User: The target is a carboxymuconolactone decarboxylase-like domain-containing protein from Ktedonobacterales.

Target sequence: MHDQSPQSFQRLKDALLSGPGETSAALRQLLARQPDHLLRTPGESLDEALPAELKDYTTKVVTHAYKVMDQDVERLRAHGYTEQAIFEITVSVAFGAGDLCLTRGLAALEGATHAPEER

Starting nanobody, numbered sequentially along the chain: EVQLQESGGGLVQAGGSLRLSCAASGSISSINIMGWYRQAPGKQREVVAVIRDDGSTTYVDSVKGRFTISRDNAKNTVYLQMNSLKPEDTAVYYCNVKRIREYYFEEWGKGTLVTVSS

The two are predicted to dock like this:
């Protein structure tokens, strides 16, 4: 079976969210799913499994990225996250938001394939 | 699962010292981040001190130089030595542990009250 979708984007996603790192793949995948929660249901709390400081940070990255400042990073450092862990967390959230935007844009372009009434 | 039990809280005069202990019910060798948080009446819980699995530590500015966090993996215990206590340090102190590398896990202790009288 041949896969004709944009495989380089999927390979990047797999490497980022499933590859080795200072954070577990499970945590990175959980973080990548949070933008969908936030953007579909404004005010909805993030997954209860996330520590409170990561919920706050994730919300800010998704909804107010232009307001992310050095002090936000310092707050995570105060909770014990290393710079590498914070990088992985940030990228996972940002990738999830971008993946959602890409998926919706491609769905709109293809129209007919998502015109079916499921949902 | 790991359960946490704090001890060492109590009433102490300003300038005095207390040592808090947080005993875990299982191995903490895979825990990446351990810390102490506190919540004063009418305030939000704040991080006080953190120790990572590499031994490095971080402290909130208000306790720097007065508090020392340490960790004993053989005893599955985290300590907070609190010296030069001030009335502003009065709070419920909570132990917290996180595993973030192998798979995600967070747990809290039930809290221990520290009261510093003037």
């Amino acid at each position: 079976m041949h896969d004709q979708s944009p495989q380089s984007f999927q390979r990047l996603k797999d490497a980022l969210l499933s590859g080795p790192g200072e954070t577990s793949a499970a945590l990175r995948q959980l973080l990548a799913r949070q933008p969908d929660h936030l953007l579909r249901t404004p005010g909805e709390s993030l997954d209860e499994a996330l520590p409170a400081e990561l919920k706050d940070y994730t919300t800010k990255v998704v909804t107010h990225a232009y307001k992310v400042m050095d002090q936000d990073v310092e707050r995570l450092r105060a909770h014990g996250y290393t710079e590498q862990a914070i990088f992985e967390i940030t990228v996972s959230v940002a990738f999830g938001a971008g993946d959602l935007c890409l998926t919706r844009g491609l769905a709109a372009l293809e129209g007919a394939t998502h015109a079916p009434e499921e949902r | 699962e790991v359960q946490l039990q704090e001890s060492g809280g109590g009433l102490v005069q300003a300038g005095g010292s207390l040592r808090l202990s947080c005993a875990a019910s299982g191995s903490i060798s895979s825990i990446n981040i351990m810390g102490w948080y506190r919540q004063a009446p009418g305030k939000q819980r704040e991080v006080v001190a953190v120790i990572r699995d590499d031994g490095s530590t971080t402290y909130v500015d208000s306790v720097k130089g007065r508090f020392t966090i340490s960790r004993d993996n053989a005893k599955n215990t985290v300590y907070l030595q609190m010296n030069s206590l001030k009335p502003e340090d009065t709070a419920v102190y909570y132990c917290n542990v996180k595993r973030i590398r192998e798979y995600y896990f967070e747990e809290w202790g039930k809290g221990t009250l520290v009261t510093v009288s003037s």

Model: All structures and binding effects discussed here are predicted by computation, and none is measured.

User: The first round combines I33M in CDR1 with I100S in CDR3. What happens?

Model: The pair scores below the starting design, which remains the running best. M33 rests against target G80 and Y81, as I33 does. S100, however, gives up isoleucine's packing against target L27 and Y81 and its backbone hydrogen bond with S24, and other contacts shift around the interface. Losing that hydrophobic side chain is the likelier cause, though the substitutions are not separated.

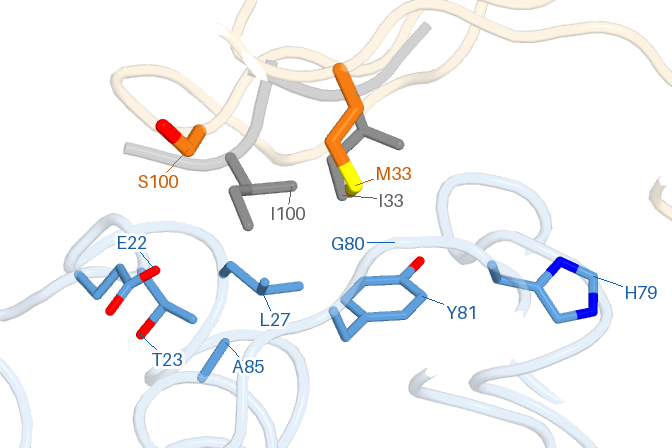
I33M and I100S near target L27, G80 and Y81, with old side chains gray, new ones orange and target residues blue. Throughout, dashed lines are the polar contacts of just the one model drawn; some don't hold up in repeat predictions, and the text doesn't count them.

User: What about R101Y, in CDR3?

Model: It is predicted to be harmful and is dropped. R101 forms a salt bridge with target E22 and a backbone hydrogen bond with S24. Tyrosine still leans on E22 but makes neither bond, and binder I33 loses touch with target Y81. The bulky ring may sit awkwardly against this target loop.

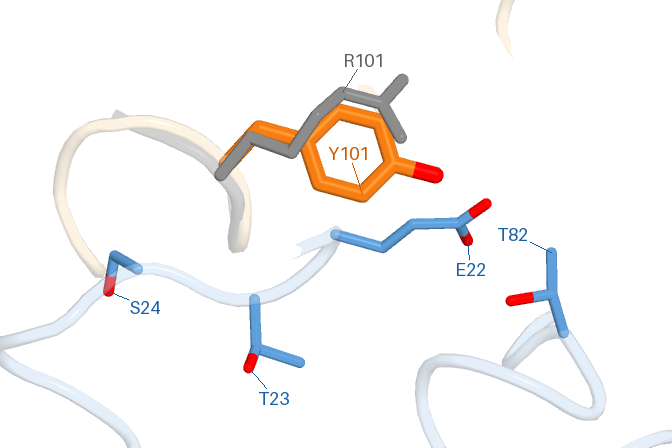
R101Y beside target E22, T23 and S24.

User: And R52E in CDR2, together with R101T?

Model: These score far below the running best. R52 normally lies against target G80 and R101 pairs with E22, but the variant cannot be placed reliably, so its contacts are unknown. Removing positive charges while adding a negative one may suit this acidic surroundings poorly.

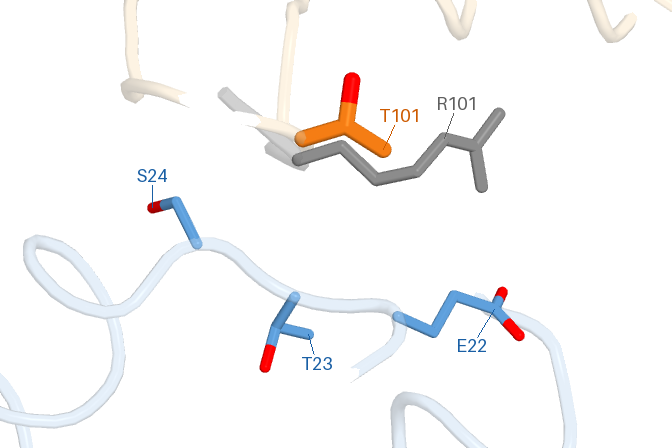
R101T with target E22, T23 and S24.

User: How do K98Y and R101E, both in CDR3, fare?

Model: They are expected to reduce affinity sharply, so the starting design stays. Again no trustworthy binding arrangement emerges. Tyrosine cannot reproduce the salt bridge from K98 to target E53, and E101 would bring a negative charge toward target E22. Either could contribute.

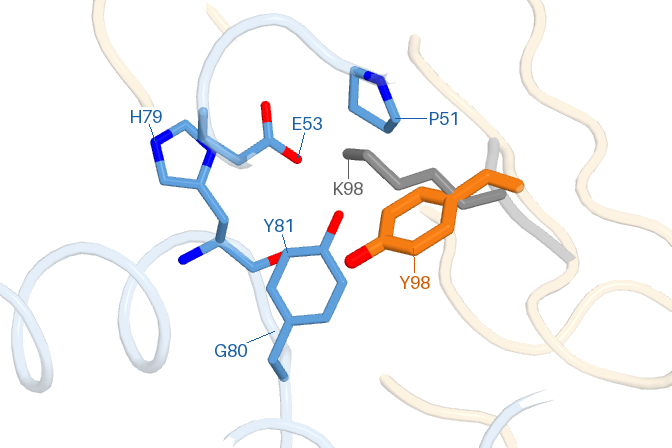
K98Y, laid onto the earlier design's pose, near target P51, E53 and Y81.

User: What does Y104F do in CDR3?

Model: The modelled interaction gets stronger, and this becomes the running best. Phenylalanine keeps the ring against target L27 and P51 while giving up tyrosine's hydrogen bond to the backbone of A49. The contacts alone don't explain the gain, but this nonpolar patch may prefer a ring with no hydroxyl to accommodate.

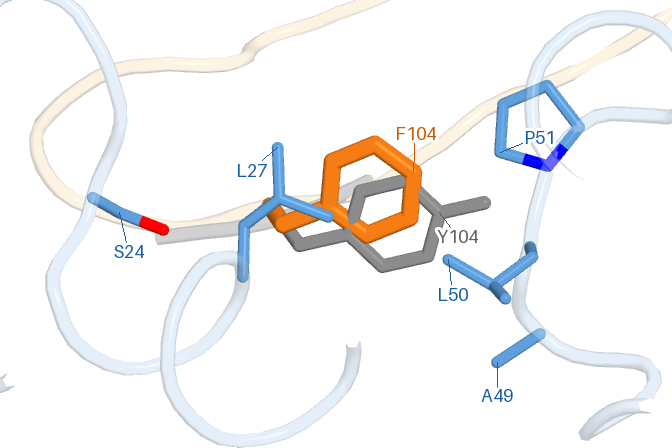
Y104F beside target L27, A49 and P51.

User: With F104 in place, what about I33V?

Model: That is predicted to be deleterious and is not kept. I33 reaches target G80 and Y81, whereas valine, a carbon shorter, reaches only G80. The extra length seems useful for meeting the aromatic ring.

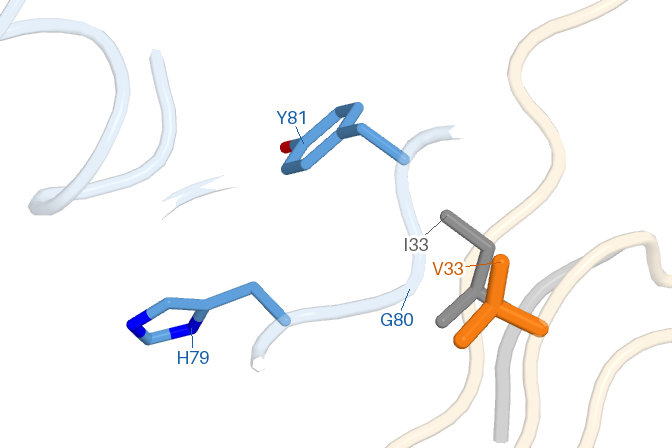
I33V next to target H79, G80 and Y81.

User: And I33V combined with R52D?

Model: The pair scores far below the running best. Both original residues lie against target G80, and the variant has no dependable placement. Because valine alone costs less, swapping the long, positive arginine for a short acid probably adds to the damage.

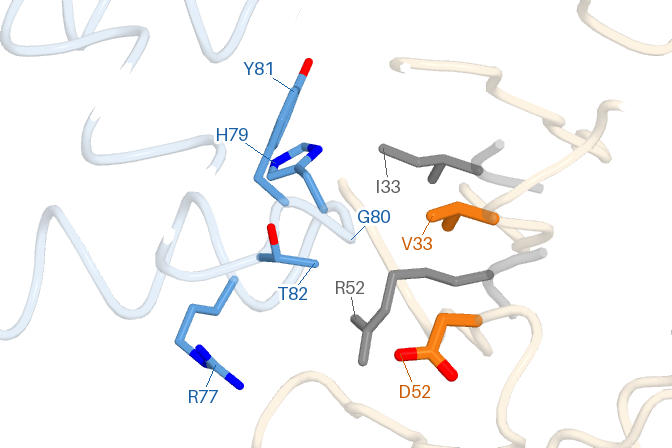
I33V and R52D near target G80, Y81 and T82.

User: Next come I100V and E102A, in CDR3.

Model: Together they are expected to reduce affinity, so neither is adopted. V100 preserves the backbone hydrogen bond with target S24 but no longer reaches Y81. Binder position 102 only grazes S24 with either side chain, which points to the shortened residue 100 as the likelier cause.

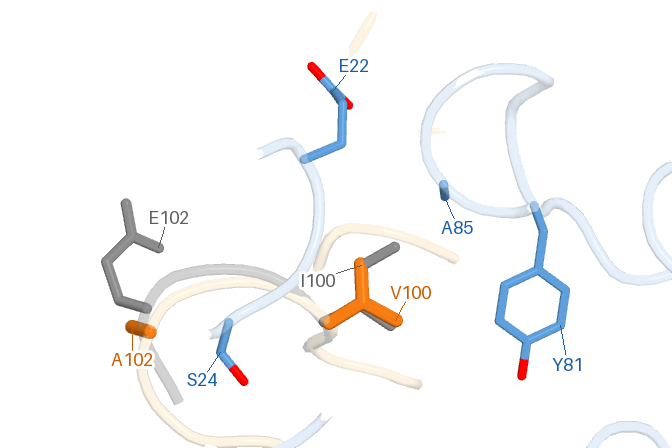
I100V and E102A near target S24 and Y81.

User: What follows from V50I in CDR2 with F104W?

Model: The modelled interaction gets weaker, and the running best stands. V50 touches target H79 and G80, while I50 retains only H79. W104 covers target L27 and P51 as phenylalanine does, but binder I100 comes away from Y81. One or both larger side chains may push their neighbours out of position.

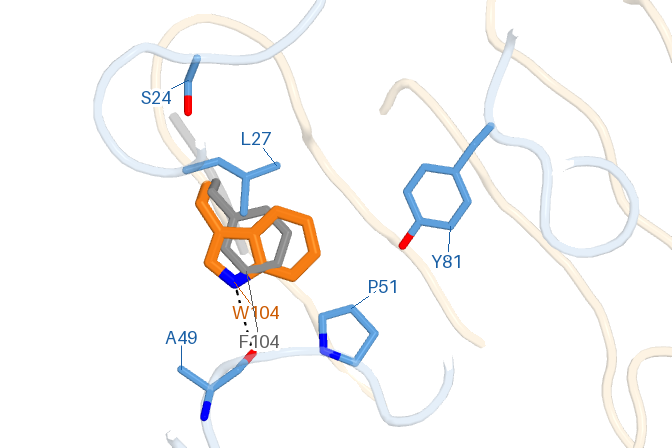
F104W beside target L27, P51 and Y81.

User: How about R101S with F105Y, also in CDR3?

Model: This pair is predicted to be beneficial, and both join F104 in the new running best. In the preceding F104 design, R101 only skims target E22, T23 and S24, so serine has no salt bridge to forfeit. Binder residue 105 makes no lasting target contact before or after. Meanwhile binder I100 regains its contact with target L27, missing from that design. The loop may settle better, though neither substitution can be credited alone.

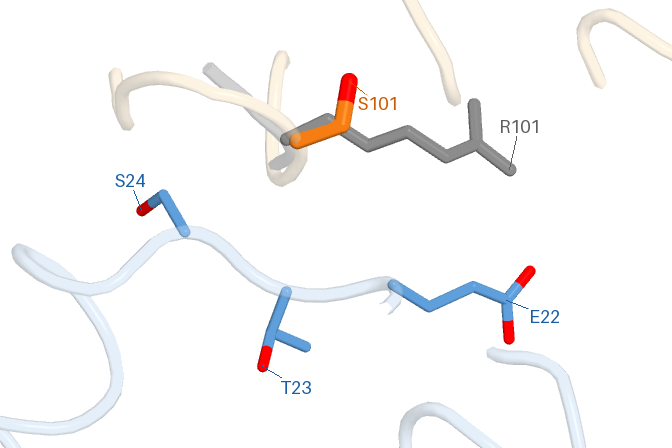
R101S with target E22, T23 and S24.

User: From there, what do K98G and F104Y do?

Model: They score far below the new running best and are discarded. The nanobody binds differently in this model. Glycine loses lysine's salt bridge with target E53 and its packing against P51 and Y81, merely brushing A26. Residue 104 moves from target L27, A49 and P51 to A26, L30 and A49. This suggests that K98 helps fix the orientation, although tyrosine may share the blame.

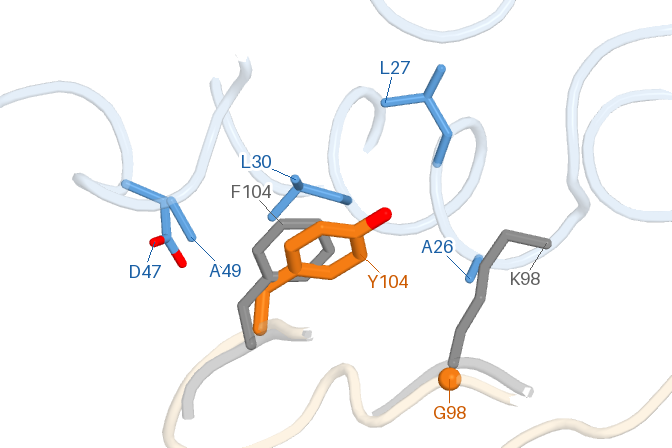
F104Y and K98G, with the old binder laid onto the new pose, near target A26, L30 and A49.

User: And V50S with I100N?

Model: These are predicted to be very harmful. S50 trades packing against target H79 and G80 for hydrogen bonds to the backbone of A78 and G80. N100 loses L27, Y81 and the backbone bond to S24, while binder T58 picks up target R77. The new contacts apparently cannot replace the lost hydrophobic ones.

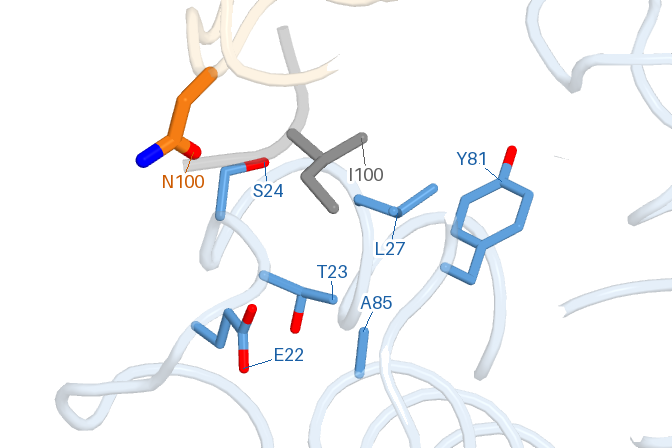
I100N near target S24, L27 and Y81.

User: What about S29A in CDR1 and T58N in CDR2?

Model: The pair is predicted to be neutral, leaving the running best unchanged. Binder position 29 has no consistent target contact, and position 58 only brushes target R77 and A78 with either residue.

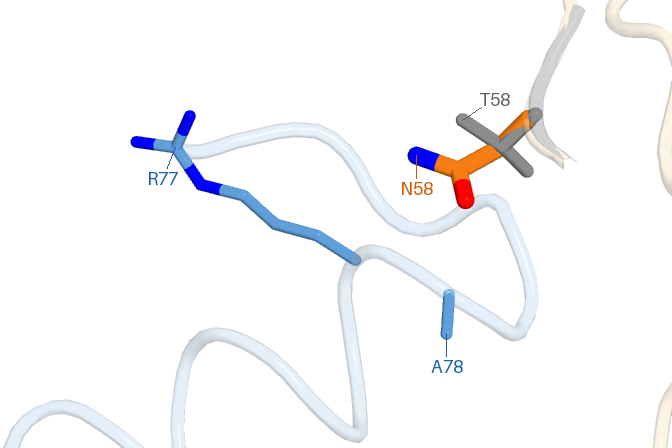
T58N beside target R77 and A78.

User: And T58N alone?

Model: It scores about level with the running best and is not carried forward. Asparagine stays at the fringe of target R77 and A78, like threonine, so the previous result is unlikely to hide opposing effects.

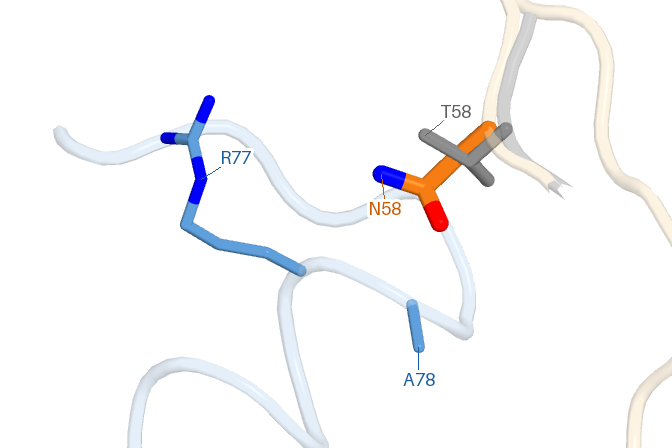
T58N on its own, near target R77 and A78.

User: What happens with E102P and F104Y?

Model: The modelled interaction gets much weaker, so both are dropped. P102 grazes target S24 just as glutamate does. Y104 keeps target L27 and P51 but loses A49, and binder I100 loses Y81. Tyrosine has already scored below phenylalanine here, and proline may also distort CDR3 by restricting its backbone.

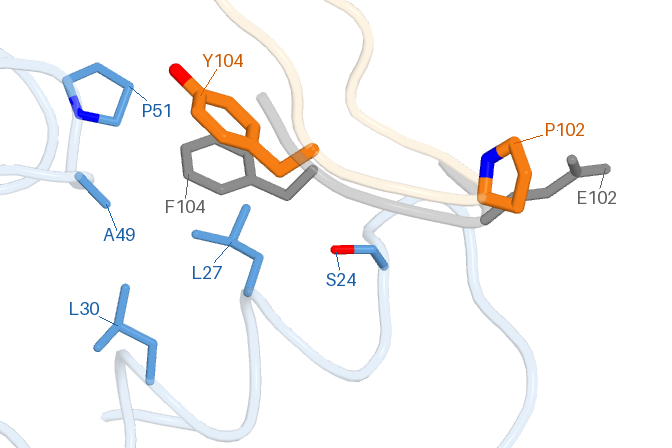
F104Y and E102P near target S24, L27, A49 and P51.

User: What does T58P do?

Model: It is predicted to be harmless but brings no gain, so T58 stays. Proline makes the same glancing contact with target R77 and A78, suggesting that this edge of the interface asks little of the side chain.

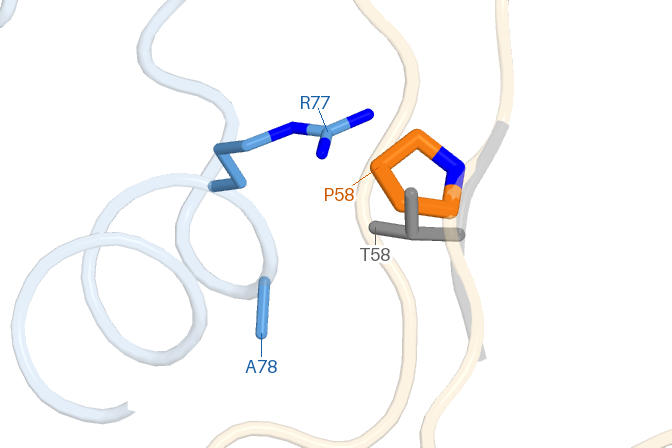
T58P beside target R77 and A78.

User: And D54S with T58N, both in CDR2?

Model: Expected affinity is essentially unchanged, and the running best holds. Binder residue 54 has no steady target contact in either form, and N58 remains peripheral. Binder R52 gains a salt bridge with target E22, perhaps freed by the loss of the nearby aspartate, but no benefit follows.

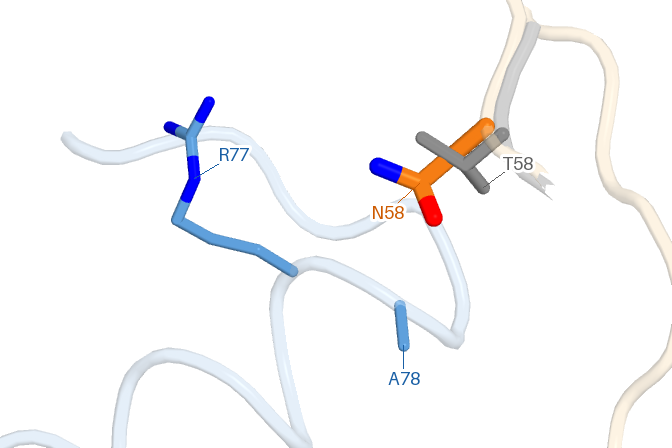
T58N with target R77 and A78.

User: How do R52N and F104I fare?

Model: They score below the running best. N52 keeps arginine's hydrogen bond to the backbone of target G80 but loses its packing against G80 and T82. I104 still meets target L27, A49 and P51, while binder K98 loses contact with Y81. Either smaller side chain may fill its space less well.

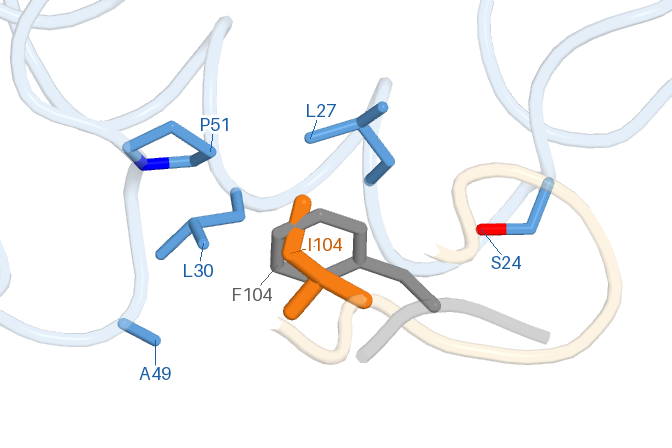
F104I near target L27, A49 and P51.

User: Which design is best overall, and what does this target want from a binder?

Model: The best carries R101S, Y104F and F105Y. It scores above the starting design, and its predicted interface is moderately confident.

Final sequence: EVQLQESGGGLVQAGGSLRLSCAASGSISSINIMGWYRQAPGKQREVVAVIRDDGSTTYVDSVKGRFTISRDNAKNTVYLQMNSLKPEDTAVYYCNVKRISEYFYEEWGKGTLVTVSS

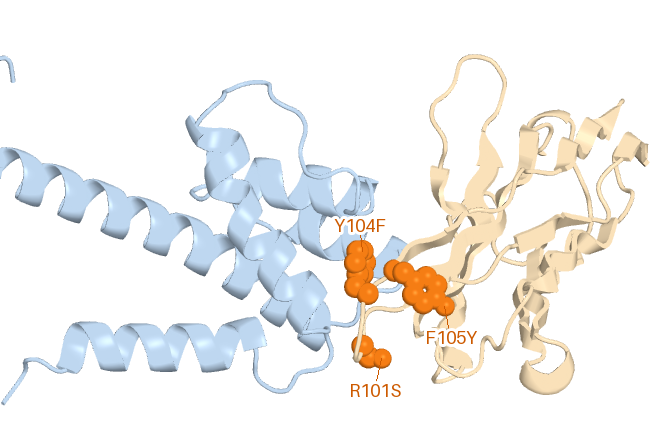
The whole final complex, with the target pale blue, the binder pale orange and side chains that differ from the start as orange spheres.

The predictions favor close hydrophobic packing around target L27, P51 and Y81. At binder position 104 they prefer phenylalanine, which beats tyrosine in a direct comparison, while tryptophan and isoleucine appear only in lower-scoring pairs. Isoleucine suits position 33, where it reaches target Y81, and apparently position 100, where it meets L27 and Y81 and its backbone bonds to S24.

They also favor keeping binder K98, for its salt bridge with target E53, and R52, whose long side chain lies along target G80 and T82, although both are changed only in pairs. Binder V50 fits against target H79 and G80. Framework Y37 and V47 also contact target H79, and binder E106 touches target P51 close to the like charge of E53, but these three are untested.

Binder positions 29, 54 and 58 tolerate the substitutions tried, and 101 can be a small serine, at least alongside F104 and Y105. The predictions argue against shortening 33 or 100, making 50 and 100 polar, putting acids at 52 or 101, and removing the lysine at 98. An extra hydrogen bond or salt bridge does not by itself improve predicted binding here.